The target is a HEAT repeat domain-containing protein from Bacillaceae, or possibly one domain of it: MIYIKVEVKFMNRDQALFILRKYSPMPDEEDLTEGMIDEFASAIEYFGDNPDPSYIEAIMMTFSLDDLYGVYDHAVDVLRNFTNEQVIPHLIEAIQNKHERRRYWGTEIAKFFPDEKLISSLSTCINDPNEEIRAYAIFALNCIGHKSVLPMLHERLAKEQDEEVFEELKNAISKLEKI

The starting design is a 66-residue minibinder: MDDRLLRLFERVLRAFLRRLGNGDSSFWARRRLRRLEKFLDYYLRRFNGDRDFSFDFRRDFLRRRP

Co-folded model of the target and the binder:
Amino acid sequence: MIYIKVEVKFMNRDQALFILRKYSPMPDEEDLTEGMIDEFASAIEYFGDNPDPSYIEAIMMTFSLDDLYGVYDHAVDVLRNFTNEQVIPHLIEAIQNKHERRRYWGTEIAKFFPDEKLISSLSTCINDPNEEIRAYAIFALNCIGHKSVLPMLHERLAKEQDEEVFEELKNAISKLEKI
Amino acid sequence: MDDRLLRLFERVLRAFLRRLGNGDSSFWARRRLRRLEKFLDYYLRRFNGDRDFSFDFRRDFLRRRP
Repeated sequence: MIYIKVEVKFMNRDQALFILRKYSPMPDEEDLTEGMIDEFASAIEYFGDNPDPSYIEAIMMTFSLDDLYGVYDHAVDVLRNFTNEQVIPHLIEAIQNKHERRRYWGTEIAKFFPDEKLISSLSTCINDPNEEIRAYAIFALNCIGHKSVLPMLHERLAKEQDEEVFEELKNAISKLEKI
Repeated sequence: MDDRLLRLFERVLRAFLRRLGNGDSSFWARRRLRRLEKFLDYYLRRFNGDRDFSFDFRRDFLRRRP
């Protein structure tokens, strides 16, 4: 009884990594318990306090739901402690993933790591069926600031029907044409 | 444990509030607000369910209970 508690006091590197792997993917929302969320949050907190780039892939693989009551936002904040070179290989995999939820988080995170190496993968999301993924990808491409994407942005603008994505396209094209 | 749950709440809240990205569109703001609302609703329910370590968001954060 007394000691069914708190992973934090006994949390070490191997236990934290085990927890990340356990939640790759996260259970569907209807199967999530408060205990599962707390366990996962404790692992993210551990890696925030003990940054190590060898954990980046494990963290990235946990992003499989639309939302996790703020814990995913905390995980993104932890990832922001790392360099583009450390994060980008794992972002490319997320952005190109066949699962929509992983593409969603990959494209949202990408804005924090602007780098030409992301252009090819982000470009595959300009025509994503999900308008949020299109908007995030276009925003991230604009943050990178490379003119090579202009033809694809113009092509998408001609057929874009979502008003917010249309606005993002116009902003990106305007900025990139001035470079 | 209330202390751990409160610490998690504060860390997640800080992650939401940490430096707004320059160039945020209304699109980003709405998505962040939606996630923040779900976060607050989740933790307020949990705080209200722990009567032994009573924490009421309205009392503890909005009224500054002595």

The site is mostly helical and strongly acidic. The binder's first helix runs past the target's E45, D49, D73 and D77. Its second stretches from the target's E132, Y136, F139 and E164, across a loop bearing D67 and Y69, to E34 and D38. All structures and binding effects described here come from computation rather than measurement. Each trial makes swaps in the best design so far, called the reference, and is compared with it.

The first trial is R7H/F39M. R7, in the binder's first helix, forms a salt bridge with the target's E45, and F39, in the second, rests on the target's Y69. The pair is predicted to be beneficial and becomes the reference. H7 hydrogen-bonds to E45, M39 still lies against Y69, and the first helix trades some contacts for others. Flexible methionine may fit the loop more easily, but neither swap can be credited alone.

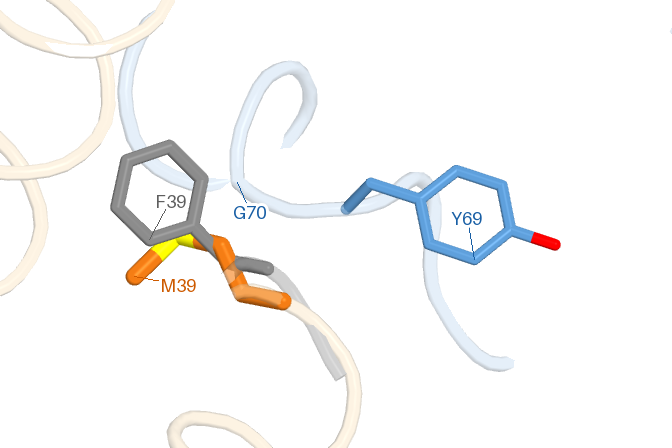
F39M beside the target's Y69 and G70, with the old side chain gray, the new one orange and target residues blue. Here and below, any dashes link polar atoms that lie close in one sampled model; the discussion ignores those that don't recur across predictions.

Next comes F27N/R46K, both in the second helix. F27 touches the target's A135 and E164, while R46 bridges to its E34 and D38. The variant is a far poorer predicted binder, with no reliable placement on the target. Lysine keeps the charge but lacks arginine's broad hydrogen-bonding head, which may matter between two carboxylates. Losing the ring at 27 could also contribute.

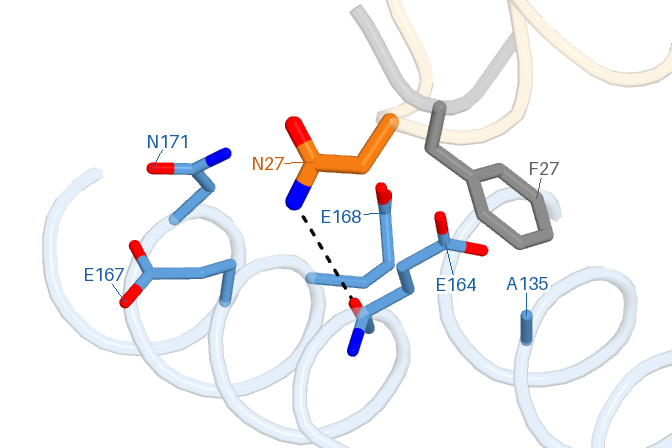
F27N with the target's A135, E164, E167, E168 and N171.

In R11E/K38L, the binder gives up R11, which pairs with the target's E45 and touches H74, and K38, which pairs with its E29 and touches Y69. This is predicted to be strongly deleterious, and the binding geometry becomes uncertain. Removing two positive charges and adding a negative one probably suits this acidic surface badly.

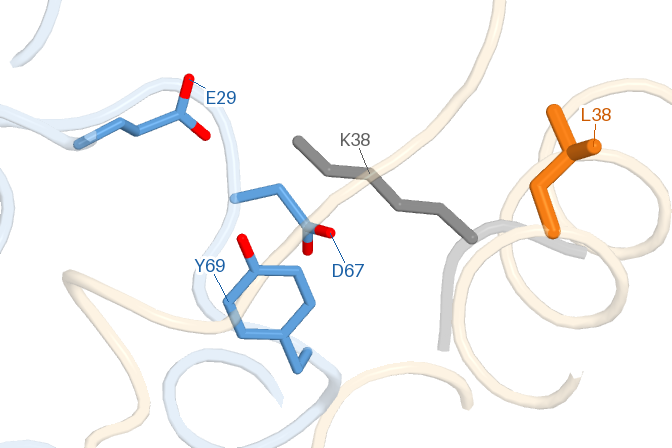
K38L, laid onto the earlier design's pose, with the target's E29, D67 and Y69.

R46H/R65M replaces the arginine bridging the target's E34 and D38, along with a loop arginine that has no steady target contact. Predicted binding falls sharply, leaving no trustworthy pose. Position 46 is the likelier cause, since histidine is shorter and mostly uncharged.

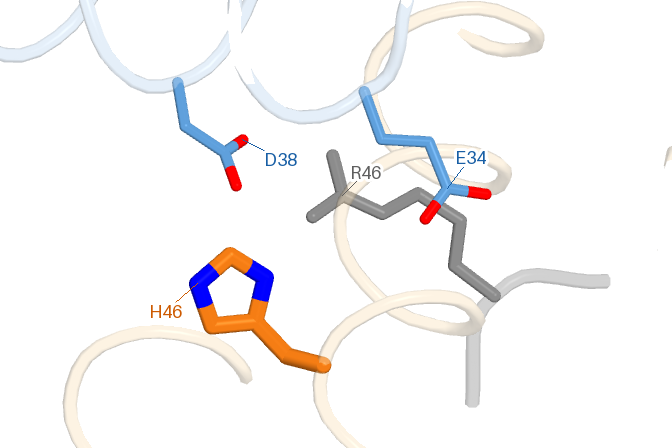
R46H with the target's E34 and D38.

R18E reverses a first-helix charge that forms a salt bridge with the target's D77. The swap is predicted to be deleterious. E18 only grazes D77, as expected of two carboxylates that repel each other.

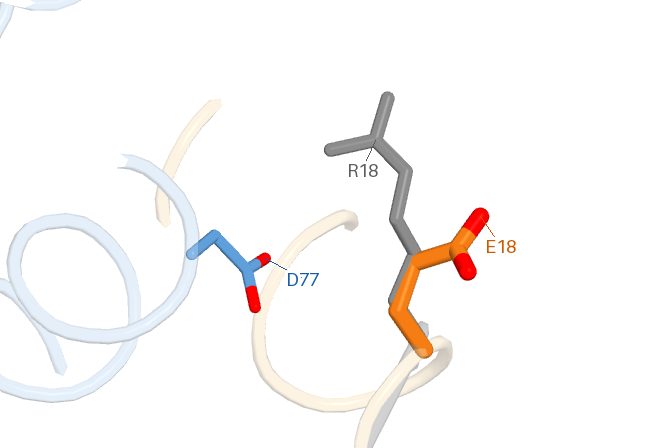
R18E with the target's D77.

V12I/L44I makes two conservative swaps. V12, in the first helix, sits against the target's G70 and V71, while L44, in the second, has no lasting target contact. The result is a poorer predicted binder. I12 touches the same residues, I44 stays clear of the target, and nearby contacts shift. The contacts offer no clear explanation.

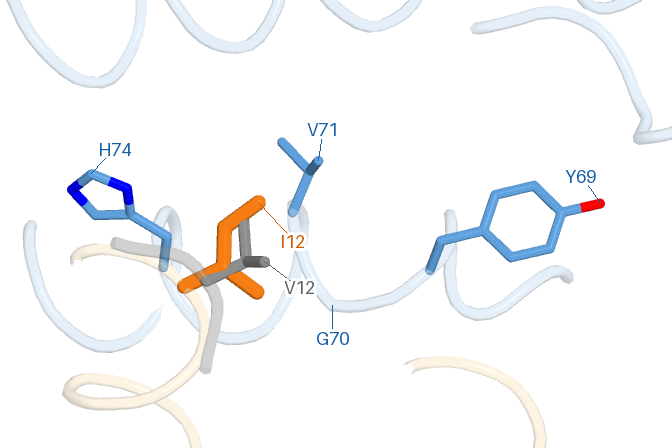
V12I with the target's Y69, G70, V71 and H74.

The next trial is Y43W/R63N. Y43, in the second helix, leans on the target's Y69 and hydrogen-bonds to its backbone, whereas R63 is in a loop with no regular target partner. Together the swaps are predicted to be deleterious. W43 keeps the hydrogen bond but loses the packing, so the larger ring may fit less well. The charge removed at 63 could matter too.

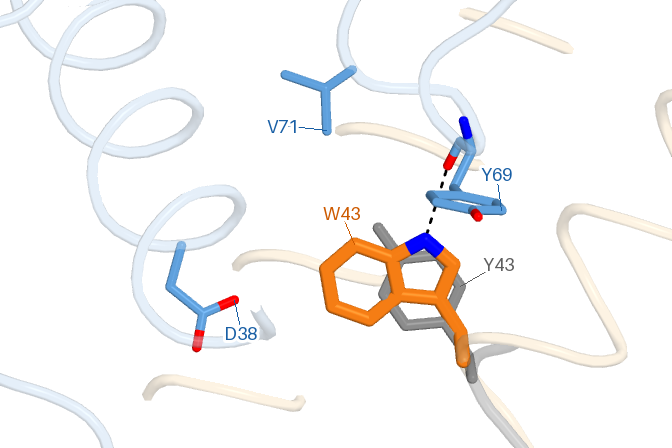
Y43W with the target's D38, Y69 and V71.

L8K/A15Q alters the first helix, where L8 brushes the target's D38, A41 and V71, and A15 lies against its D73 and H74. This variant is a much poorer predicted binder and cannot be placed with confidence. Lysine ought to suit the nearby acids, so a plausible explanation is that glutamine crowds the space alanine occupied.

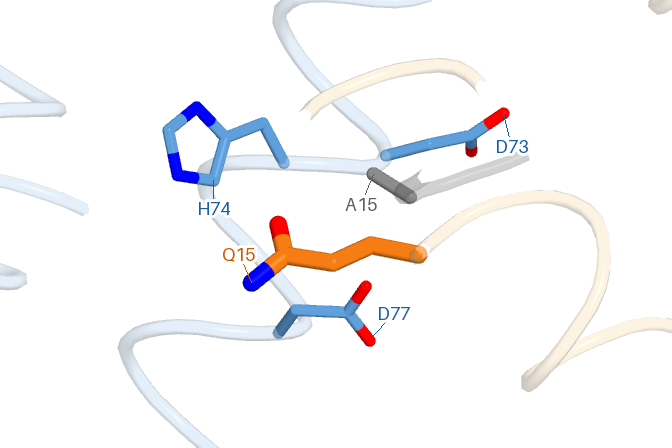
A15Q with the target's D73, H74 and D77.

L8R/W28V changes the same lightly engaged leucine, together with W28, which covers the target's A135, Y136 and F139 from the second helix. The combination is predicted to be beneficial and is carried forward as the reference. R8 packs against the target's D38 and A41 and forms salt bridges with D38 and E45. The binder's H7 and R11 give up their bonds to E45, and R11 pairs with the target's D49. V28 still reaches Y136 and F139. The new charge pairing is a likely source of the gain, though the valine may share in it.

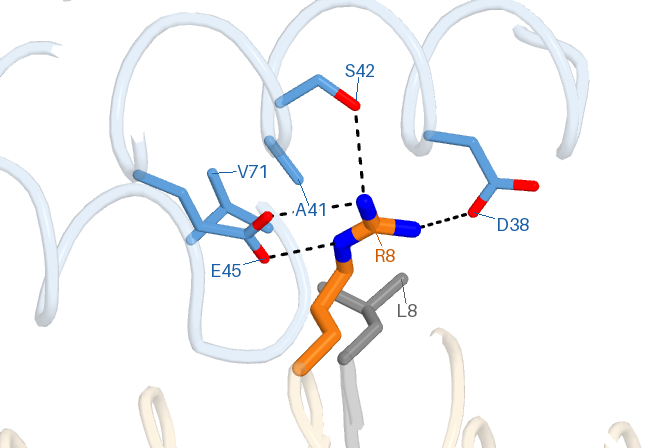
L8R with the target's D38, A41, S42, E45 and V71.

F27D/R35D puts two aspartates into the second helix. F27 now contacts the target's E132, A135, Y136 and E164, and R35 touches its D67 while bridging to D73 and E108. The predicted effect is neutral, so the reference stays. D27 sits near the like-charged E164, and D35 near D67. New contacts elsewhere, including a hydrogen bond from the binder's R31 to the target's Y136, may compensate, but the tolerance is largely unexplained.

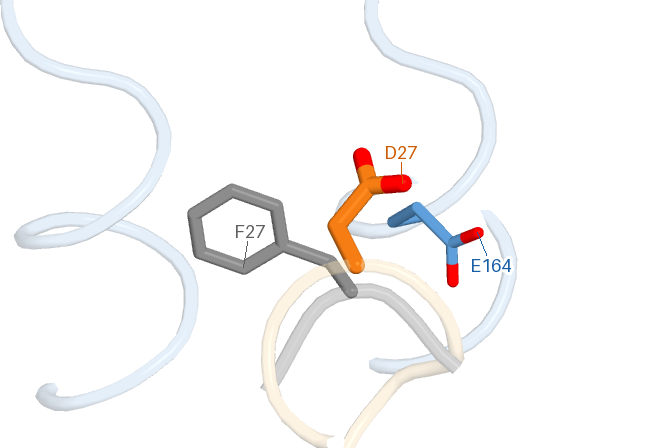
F27D with the target's E164, the old binder laid onto the new pose.

R30Q/Y43K acts on R30, which forms a salt bridge with the target's E164, and Y43, now only lightly touching its Y69 and V71. The pair is predicted to be severely deleterious, with no dependable pose. Glutamine cannot supply the lost charge pairing, and the tyrosine may help support the binder's own fold. Either could be responsible.

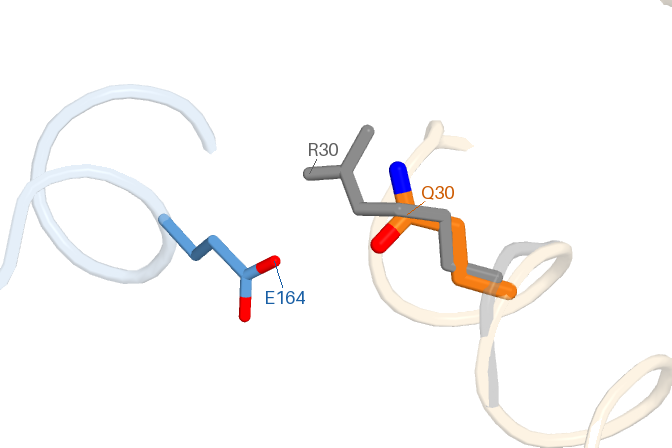
R30Q with the target's E164.

In R4F/R31I, R4 of the first helix just skims the target's V8. R31 of the second lies on the target's E132 and Y136 and bridges to E132 and E164. The variant is a far poorer predicted binder whose position is unresolved. Suspicion falls mainly on position 31, since isoleucine offers nothing to the two glutamates.

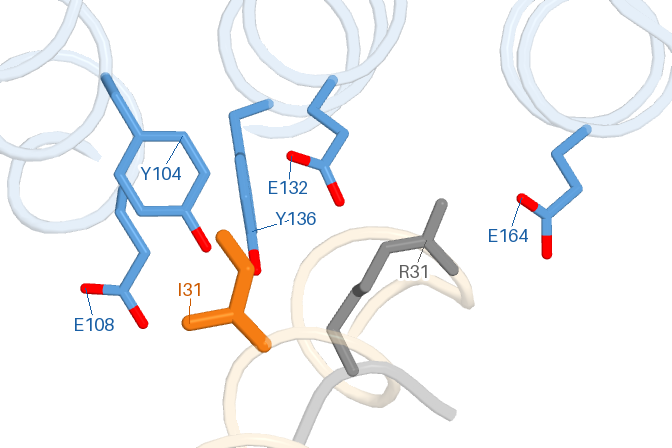
R31I, laid onto the earlier design's pose, with the target's Y104, E108, E132, Y136 and E164.

R46M changes only the arginine that pairs with the target's E34 and D38. It is predicted to be strongly deleterious, and no convincing pose remains. Methionine is long but uncharged, which suggests that arginine's charged head is what counts. With no second swap involved, this also makes position 46 a sufficient suspect for the earlier losses with lysine and histidine.

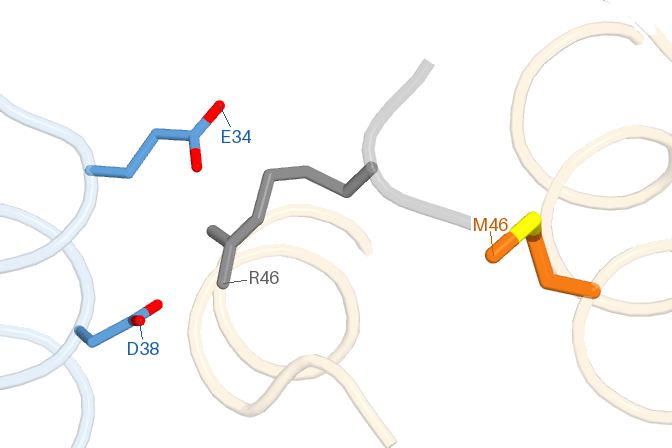
R46M, laid onto the earlier design's pose, with the target's E34 and D38.

R8H/R18N exchanges two first-helix arginines, R8 bridging to the target's D38 and E45, and R18 to its D77. Predicted binding is about the same, and the reference is kept. H8 packs on the target's D38, A41 and S42 and hydrogen-bonds to E45. N18 hydrogen-bonds to D77 and makes a backbone hydrogen bond with the target's R80. Neutral donors can apparently stand in for these salt bridges, as glutamate at 18 could not.

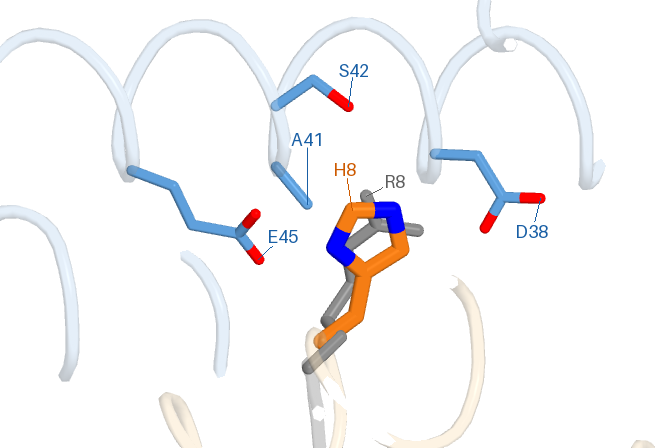
R8H with the target's D38, A41, S42 and E45.

R19Y/F27L follows. R19, in the first helix, touches the target's V76 and F112 and bridges to D73 and E108, but lies close to the target's positive K111. F27 spans the target's E132, A135, Y136 and E164. The outcome is a poorer predicted binder. Y19 packs against V76, E108 and F112 without salt bridges, L27 leaves A135 and Y136, and the binder's S25 and V28 lose the target's F139. That loosened packing may account for the decline.

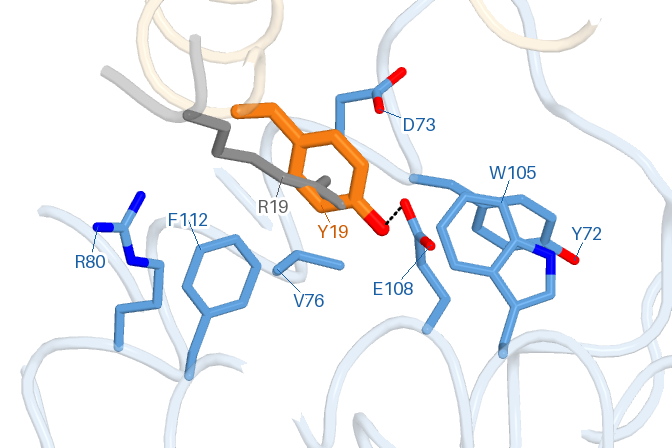
R19Y with the target's Y72, D73, V76, R80, W105, E108 and F112.

R19G removes that same side chain, with its salt bridges to the target's D73 and E108 and its closeness to K111. The swap is predicted to be beneficial and gives a new reference. G19 has only glancing contact with the target's R80, K111 and F112. Relief from crowding and repulsion may outweigh the lost bridges, especially as the binder's R32 and R35 pair with those same acids in this design. Tyrosine would have removed the charge but kept the bulk.

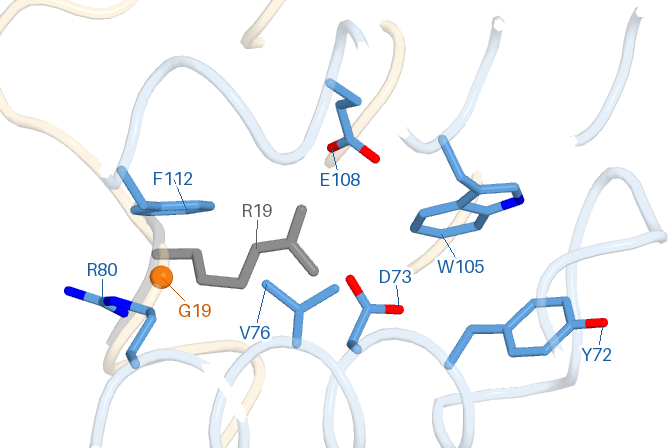
R19G with the target's Y72, D73, V76, R80, W105, E108 and F112.

R4L/F16Y changes two first-helix residues, R4 resting on the target's V8 and F16 on its D73. The pair is predicted to be neutral and is not adopted. L4 makes no steady contact and Y16 scarcely meets D73, suggesting that the original contacts contribute little.

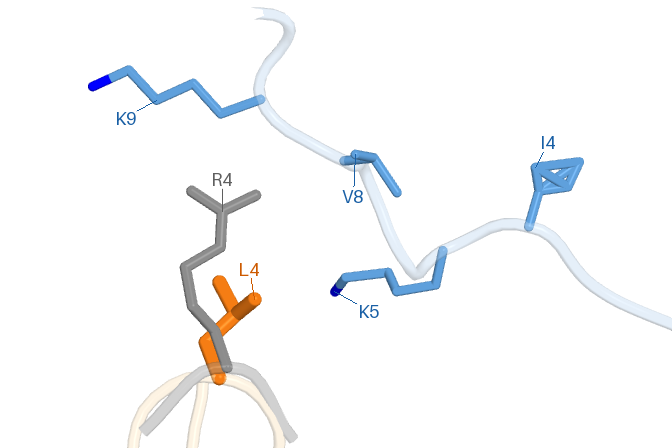
R4L with the target's I4, K5, V8 and K9.

The best design overall carries R7H/L8R/R19G/W28V/F39M. It is a far better predicted binder than the start, and its interface is modelled with confidence: MDDRLLHRFERVLRAFLRGLGNGDSSFVARRRLRRLEKMLDYYLRRFNGDRDFSFDFRRDFLRRRP

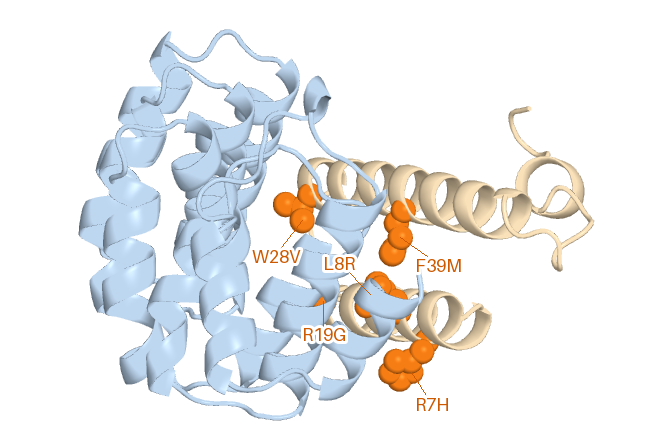
The final complex, with the target pale blue, the binder pale orange and the side chains that differ from the start as orange spheres.

The predictions favor a binder that meets this target's acids with well-placed arginines. The clearest case is the binder's R46, against the target's E34 and D38. Paired swaps also argue, less directly, for keeping R11 near the target's E45 and D49, and R30 and R31 at its E164 and E132. Binder positions 8 and 18 appear to accept either arginine or a neutral hydrogen-bond donor, but glutamate at 18 is disfavored. Not every salt bridge is needed, since glycine is preferred at 19 and aspartate is tolerated at 35 alongside F27D.

Between the charges, the favored design keeps small side chains at binder positions 12 and 15, close to the target's G70, V71 and H74. The binder's M39 and Y42 cover the target's Y69, while F27 and V28 pack around its Y136 and F139. The predictions argue against replacing the arginines at either end of the second helix's contact face and, more tentatively, against adding bulk at 12, 15, 19 or 43.